Client: The target is an HTH marR-type domain-containing protein from Alphaproteobacteria: MDQDIEIKSVLPDFELDAFLPYVLAEAAQKLSRDLAAIYRDCGLSTPQWRVMVHLFYSGQVSVRDIERRVSMEKSKVSRAAARLETAGLVEKRADPADGRLVALSLTDQGRALMARLLPRALEYQRQLEGLLGPDLNGFRHALTRLLNSEKTA

The starting design is a 68-residue minibinder: GELSPEAKDDLEFISEMYAENERRHAEFLEEAEREGYSPEEVAAGVEYYRRYSRFYLESMEIILRAAQ

The predicted pose of the binder on its target:
């Protein structure tokens, strides 16, 4: 027994409850469930909600543009848009600037639904801001740094 | 015209959020004076509350228009 160093004596402390990738994933799941409760009672799926939010803020946009901007799989975006059109909440038109493109926008019914739901979603956001209190700005800065971190080759 | 129960509930909710936002705005201005916030901090806070107020008013208008 010339070397009797246990590997544990050189390991840094590790706590799963403090390990950022795990804690952030759990927090994101909790917040997503809380937010989903606002729109799922109206029959909207998460992909449908995200498409509608984007259209509400952006107005008329091309299908291709939505696929770039919404952080979801392309097939989910396409299916959500089709279901929203069938439900009368979204409409398709030829893009007036480029007739080769299809543009999406909310119908009057879709705008009315979002006028009902988005204030509730934003109040949830404000409740989170209140919960974080003085930590809010630091938290936002930390998230931005994490999301903007560069890949290393 | 006469509003559905759903439209009345939505308008009541948004109206309460508007009133709460106005209270928070006033509290922010009192805090800003008491704590000596910079002009930049005051301007950012005022714009934050004004955006919410405009949004709540616009949302209520959309709901009222849709209730025809």
């Amino acid at each position: 027994m010339d070397q009797d160093i246990e590997i544990k004596s050189v390991l840094p402390d590790f706590e799963l409850d403090a390990f950022l990738p795990y804690v952030l994933a759990e927090a994101a799941q909790k917040l997503s469930r809380d937010l989903a409760a606002i729109y799922r009672d109206c029959g909207l799926s998460t992909p449908q909600w995200r498409v509608m939010v984007h259209l509400f803020y952006s107005g008329q946009v091309s299908v291709r543009d939505i696929e770039r901007r919404v952080s979801m799989e392309k097939s989910k975006v396409s299916r959500a848009a089709a279901r929203l059109e069938t439900a009368g909440l979204v409409e398709k038109r030829a893009d007036p600037a480029d007739g080769r493109l299809v543009a999406l926008s909310l119908t009057d019914q879709g705008r009315a639904l979002m006028a009902r739901l988005l204030p509730r979603a934003l109040e949830y956001q404000r409740q989170l801001e209140g919960l974080l209190g003085p930590d809010l700005n630091g938290f936002r800065h930390a998230l931005t740094r994490l999301l903007n971190s560069e890949k290393t080759a | 015209g006469e509003l559905s129960p759903e439209a009345k509930d939505d308008l009541e909710f948004i109206s309460e959020m508007y009133a709460e936002n106005e209270r928070r705005h006033a509290e922010f201005l009192e805090e800003a004076e008491r704590e000596g916030y910079s002009p930049e901090e005051v301007a950012a806070g005022v714009e934050y509350y004004r955006r919410y107020s405009r949004f709540y008013l616009e949302s209520m208008e959309i709901i009222l228009r849709a209730a025809q």

Where do they meet?

Consultant: At a helical site formed mainly by the target's F56 and the stretch from R111 to E129. All structures and effects on binding here are computed, with nothing measured.

Residues numbered above 100 are always the target's. On the binder's first helix, D10 pairs with R116 and R120, F13 and I14 cover P119, M17 meets E123, and N21 hydrogen-bonds to R126. On the second, Y48, Y52 and Y56 gather around R126, while F55, S59, I62 and I63 line a largely nonpolar patch around A115 and L118.

Client: What does M17R+E58L do to the binder?

Consultant: It is computed to be favorable. Arginine keeps methionine's contact with E123 and adds a salt bridge, while binder Y56 slips off P119. Neither residue at 58 touches the target steadily. The new charge pair may explain the gain, but the changes come together. This becomes the working design, the baseline for comparison.

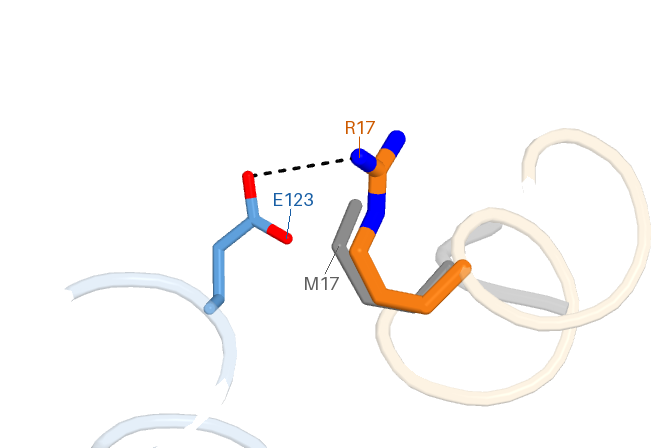
M17R beside the target's E123, with the old side chain gray, the new one orange and target residues blue. These views use one predicted model apiece and draw its polar contacts as dashes; the discussion ignores those that don't recur across predictions.

Client: And Y52F, on the second helix?

Consultant: That change is computed to be unfavorable. The ring still lies against L122 and R126, but binder Y48 loses its hydrogen bonds to R126 and E129, and Y56 its bond to R126, although E6 gains a salt bridge to R116. The missing hydroxyl may help organize its neighbors.

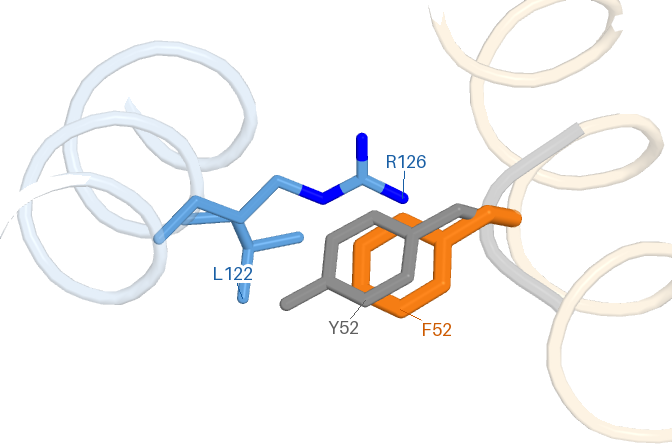
Y52F with the target's L122 and R126.

Client: How about Y48F+Y49N?

Consultant: The pair is computed to be strongly unfavorable. Phenylalanine cannot make Y48's hydrogen bonds to R126 and E129, and asparagine gives up Y49's faint contact with R126. Binder Y52 and Y56 also lose their hold on that arginine, suggesting that the tyrosines depend on one another.

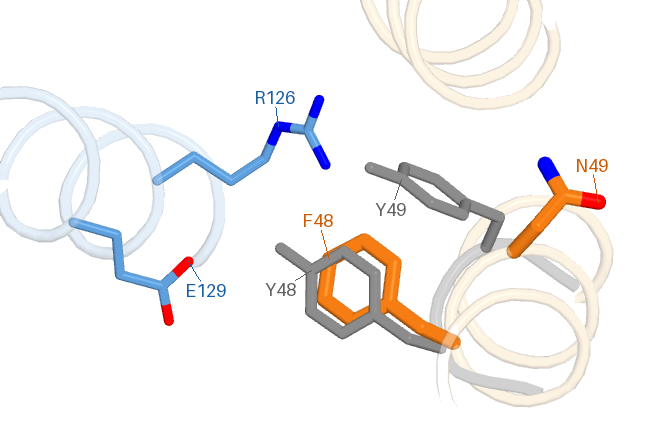
Y48F+Y49N with the target's R126 and E129.

Client: What happens with Y52N?

Consultant: It is computed to be unfavorable. The short amide has no steady contact where the ring met L122 and R126. Binder N21 and Y48 lose their hydrogen bonds too, and R17 ends up near the like-charged R126.

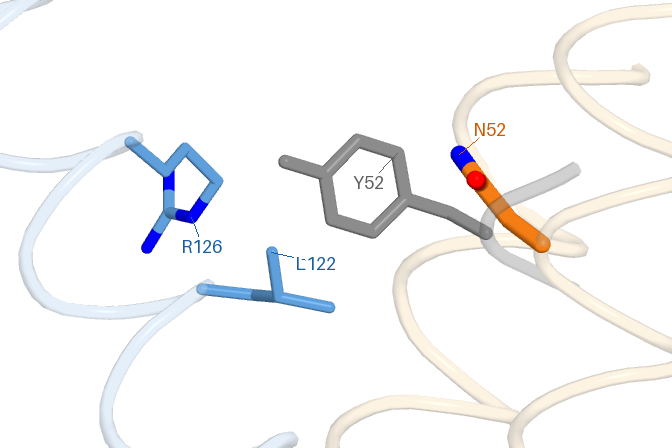
Y52N with the target's L122 and R126.

Client: And Y52F+F55W?

Consultant: Together they are computed to be unfavorable. F52 keeps the tyrosine's contacts, while tryptophan trades P119 for the target's Y57. Binder Y56 regains P119 but loses its bond to R126, and I62 leaves A112. Since Y52F is a setback alone, tryptophan's share is unclear.

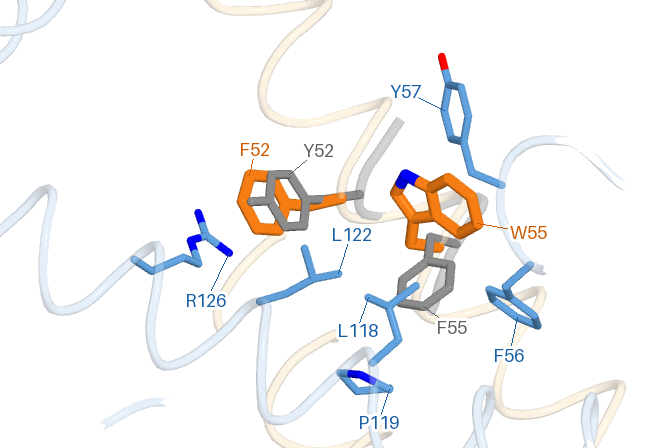
Y52F+F55W among the target's F56, Y57, L118, P119, L122 and R126.

Client: What about F55L?

Consultant: This change is computed to be favorable. Phenylalanine touched the target's F56, L118, P119 and L122, and leucine keeps only L122. However, binder Y56 returns to P119, and S59 gains a hydrogen bond to the backbone of A115. The smaller side chain may let the helix settle more snugly. The working design now carries M17R+F55L+E58L.

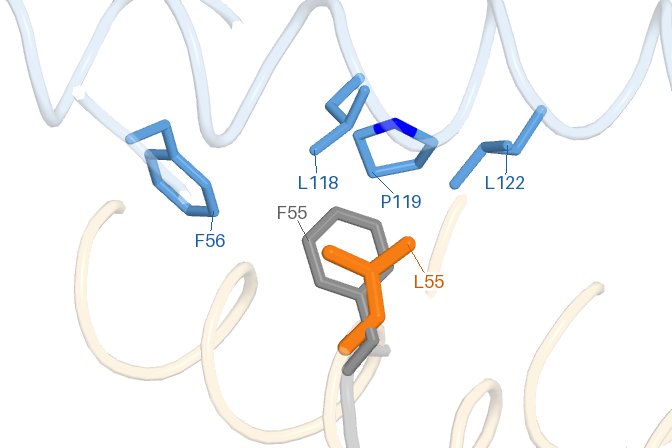
F55L with the target's F56, L118, P119 and L122.

Client: On the first helix, what does D10N+R17W do?

Consultant: It is computed to be highly unfavorable. Neutral asparagine hydrogen-bonds to R120 but forfeits the salt bridges to R116 and R120. Tryptophan drops the bridge to E123 and spreads over P119, R120 and E123, which binder F13 no longer touches. Lost charge pairing and crowding could both contribute.

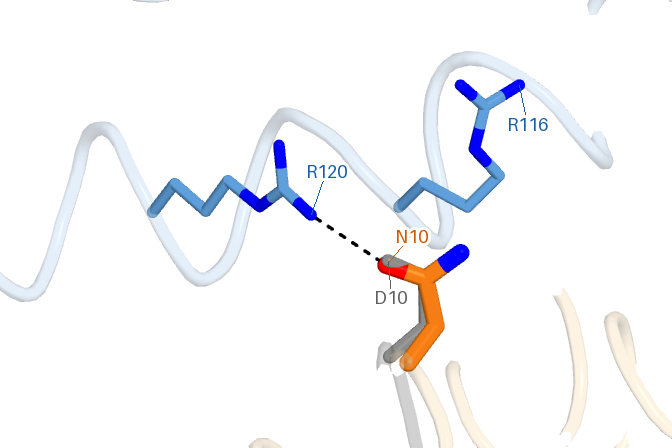
D10N with the target's R116 and R120.

Client: How does Y52Q fare?

Consultant: It is computed to be very unfavorable. Glutamine only grazes L122 and leaves R126, and binder N21 and Y48 lose their hydrogen bonds to that arginine. As with asparagine, an amide seems a poor substitute for a broad ring.

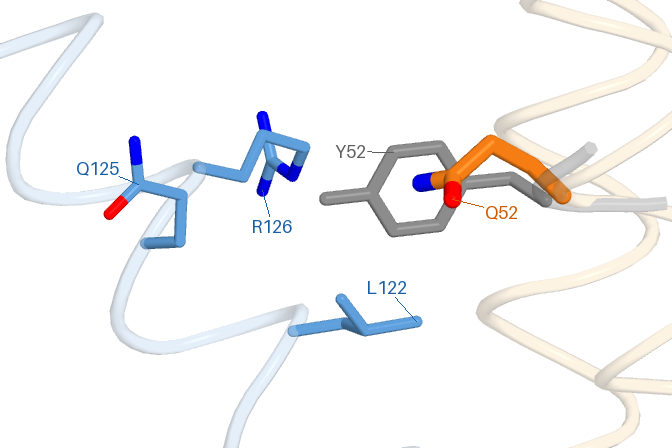
Y52Q near the target's L122, Q125 and R126.

Client: And F13I+N21T?

Consultant: That design is computed to be strongly unfavorable. F13 lay across P119, R120 and E123, and N21 bonded to R126. Shorter, branched side chains might reach neither spot, but the binder cannot be placed reliably, so the new contacts are unknown.

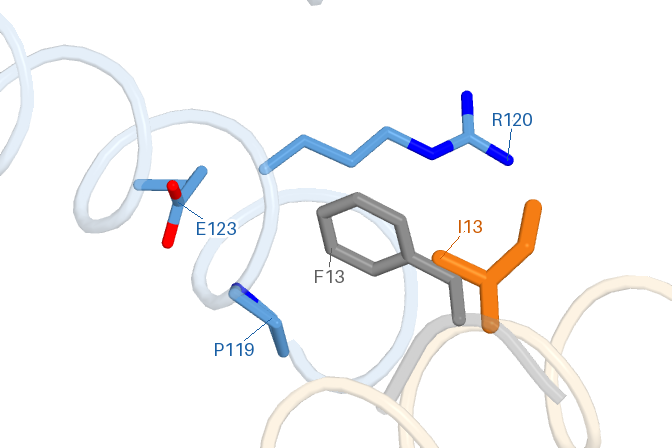
F13I with the target's P119, R120 and E123.

Client: What does Y48F do by itself?

Consultant: Alone, it is computed to be unfavorable. Tyrosine both rested against and hydrogen-bonded to R126 and E129, whereas phenylalanine merely brushes them. Only the hydroxyl differs, so it probably anchors the ring to these charged residues.

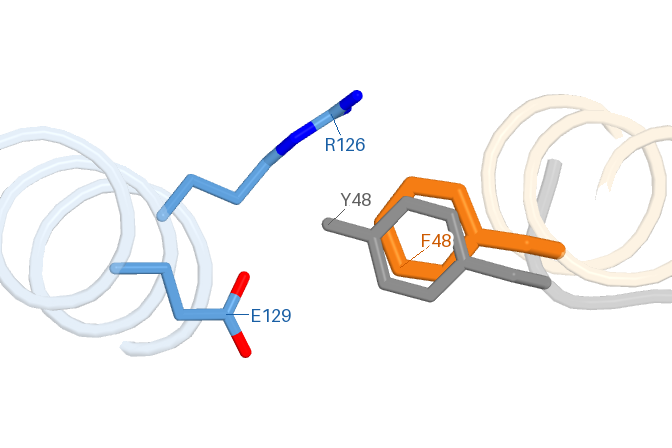
Y48F with the target's R126 and E129.

Client: What about S59P, within the second helix?

Consultant: Proline there is computed to be highly unfavorable. Serine sat against A115 and bonded to its backbone. Proline cannot donate that bond and tends to kink helices, though with no dependable placement of the binder, this explanation is tentative.

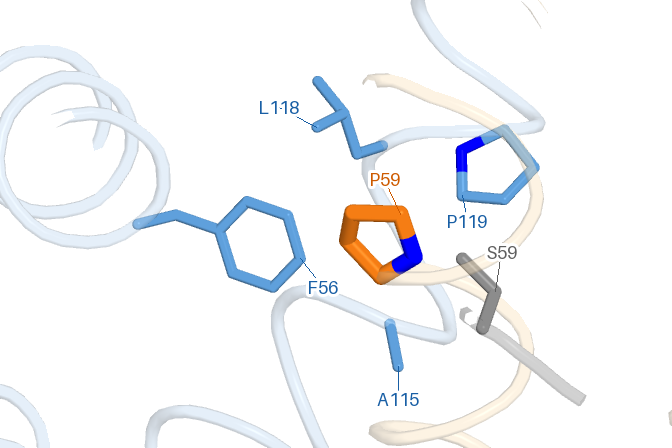
S59P laid onto the earlier design's pose, near the target's F56, A115, L118 and P119.

Client: And the binder's Y56D?

Consultant: It is computed to be unfavorable by a wide margin. Tyrosine covered P119 and bonded to R126. Aspartate hardly reaches the proline and forms no salt bridge with the arginine, while binder Y48 loses its close fit against R126. Reach and nonpolar surface seem to matter more here than opposite charge.

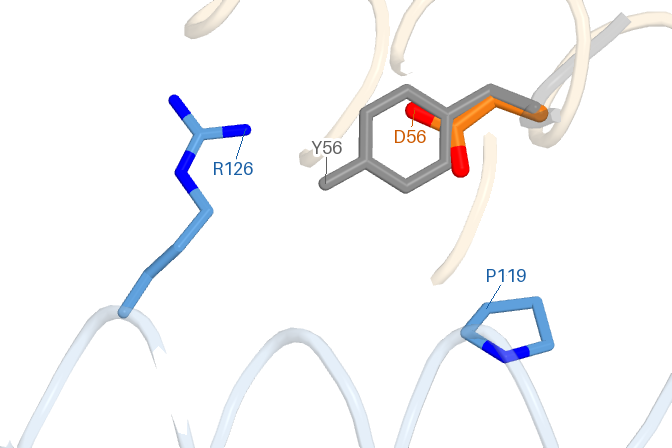
Binder Y56D with the target's P119 and R126.

Client: What comes of D10E+Y48K?

Consultant: The combination is computed to be strongly unfavorable. Glutamate still touches R116 but keeps a salt bridge only with R120. Lysine pairs with E129, yet abandons R126 and sits near the like-charged R140. Either change could be costly.

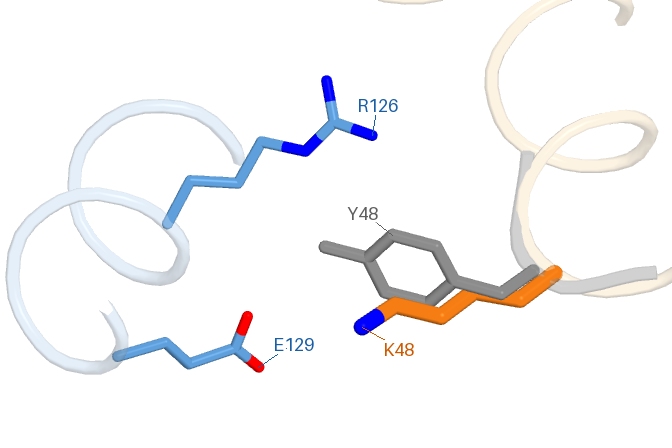
Y48K with the target's R126 and E129.

Client: And D9L, on the first helix?

Consultant: That is computed to be neutral. Aspartate and leucine alike only skim R120, so the position appears peripheral. The working design keeps D9.

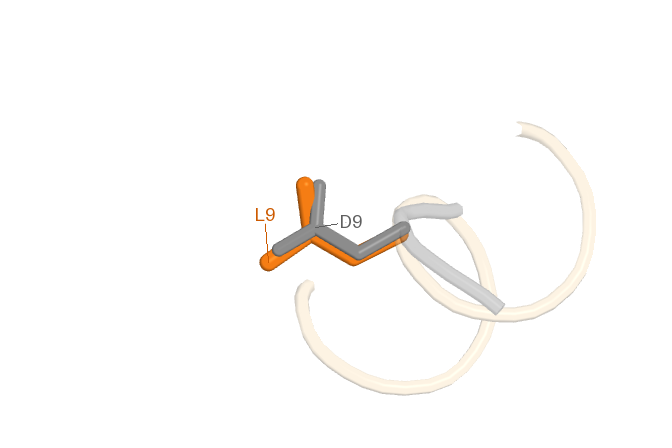
D9L, with no target residue close enough to be drawn.

Client: How about Y48W+L58V?

Consultant: A large unfavorable effect is computed. Tryptophan leans on R126 but makes neither of tyrosine's hydrogen bonds. In the working design L58 now touches the target's F56, and the shorter valine loses that contact. Binder S59's bond to A115 also goes, so the cost may be spread along the helix.

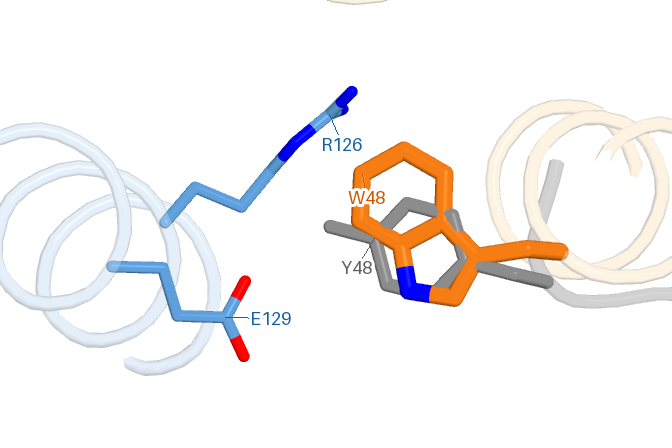
Y48W with the target's R126 and E129.

Client: What does Y56L+I62V do to the binder?

Consultant: It is computed to be very unfavorable. Leucine still covers P119 but cannot hydrogen-bond to R126. Valine keeps A112 and A115 but falls short of the target's F56. Binder Y52 gains a bond to E123, apparently too little to compensate.

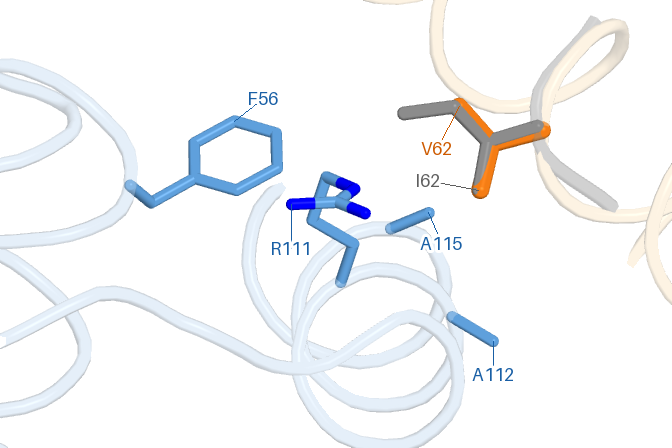
I62V with the target's F56, R111, A112 and A115.

Client: And R17K?

Consultant: The swap is computed to be neutral. Lysine preserves both the contact and the salt bridge with E123, suggesting that either long, positive side chain serves. R17 stays.

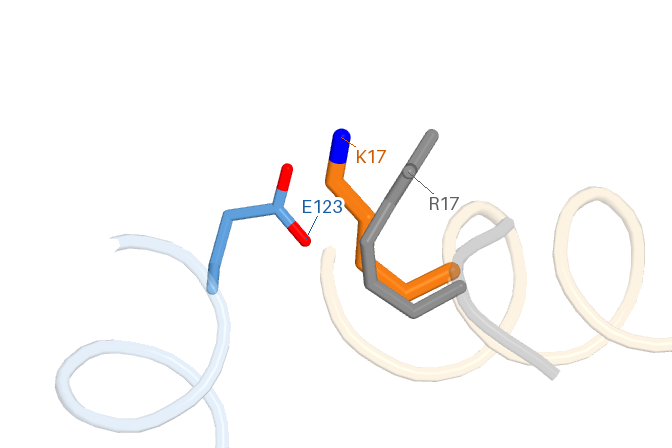
R17K with the target's E123.

Client: Which design is best overall?

Consultant: The one carrying M17R+F55L+E58L: GELSPEAKDDLEFISERYAENERRHAEFLEEAEREGYSPEEVAAGVEYYRRYSRLYLLSMEIILRAAQ

It is computed to be far more favorable than the start, with a confidently predicted interface.

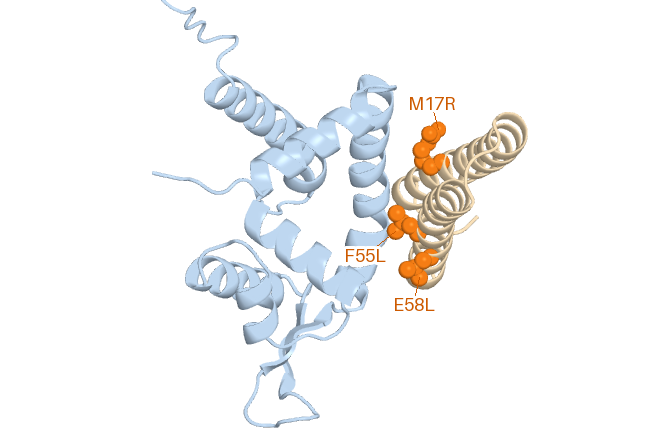
The final complex, with the target pale blue, the binder pale orange and side chains that differ from the start as orange spheres.

Client: So what does this target want from a binder?

Consultant: The predictions favor tyrosines at binder positions 48, 52 and 56, gathered around R126. Y48 also hydrogen-bonds to E129, while Y52 covers L122 and Y56 covers P119. At the nonpolar patch they favor leucine over phenylalanine at 55, and serine at 59 against the backbone of A115. L58 and I62 reach the target's F56, though neither is changed alone.

On the first helix, they favor arginine or lysine at 17 opposite E123. They also support keeping D10 between R116 and R120, F13 over P119 and N21 beside R126, although that evidence comes from paired changes. Position 9 appears tolerant.

They argue against removing the hydroxyls at 48 or 52, replacing the interface tyrosines with small polar residues, or putting proline at 59. A new salt bridge or a bulkier ring is no sure gain if the hydrogen bonds around R126 are lost.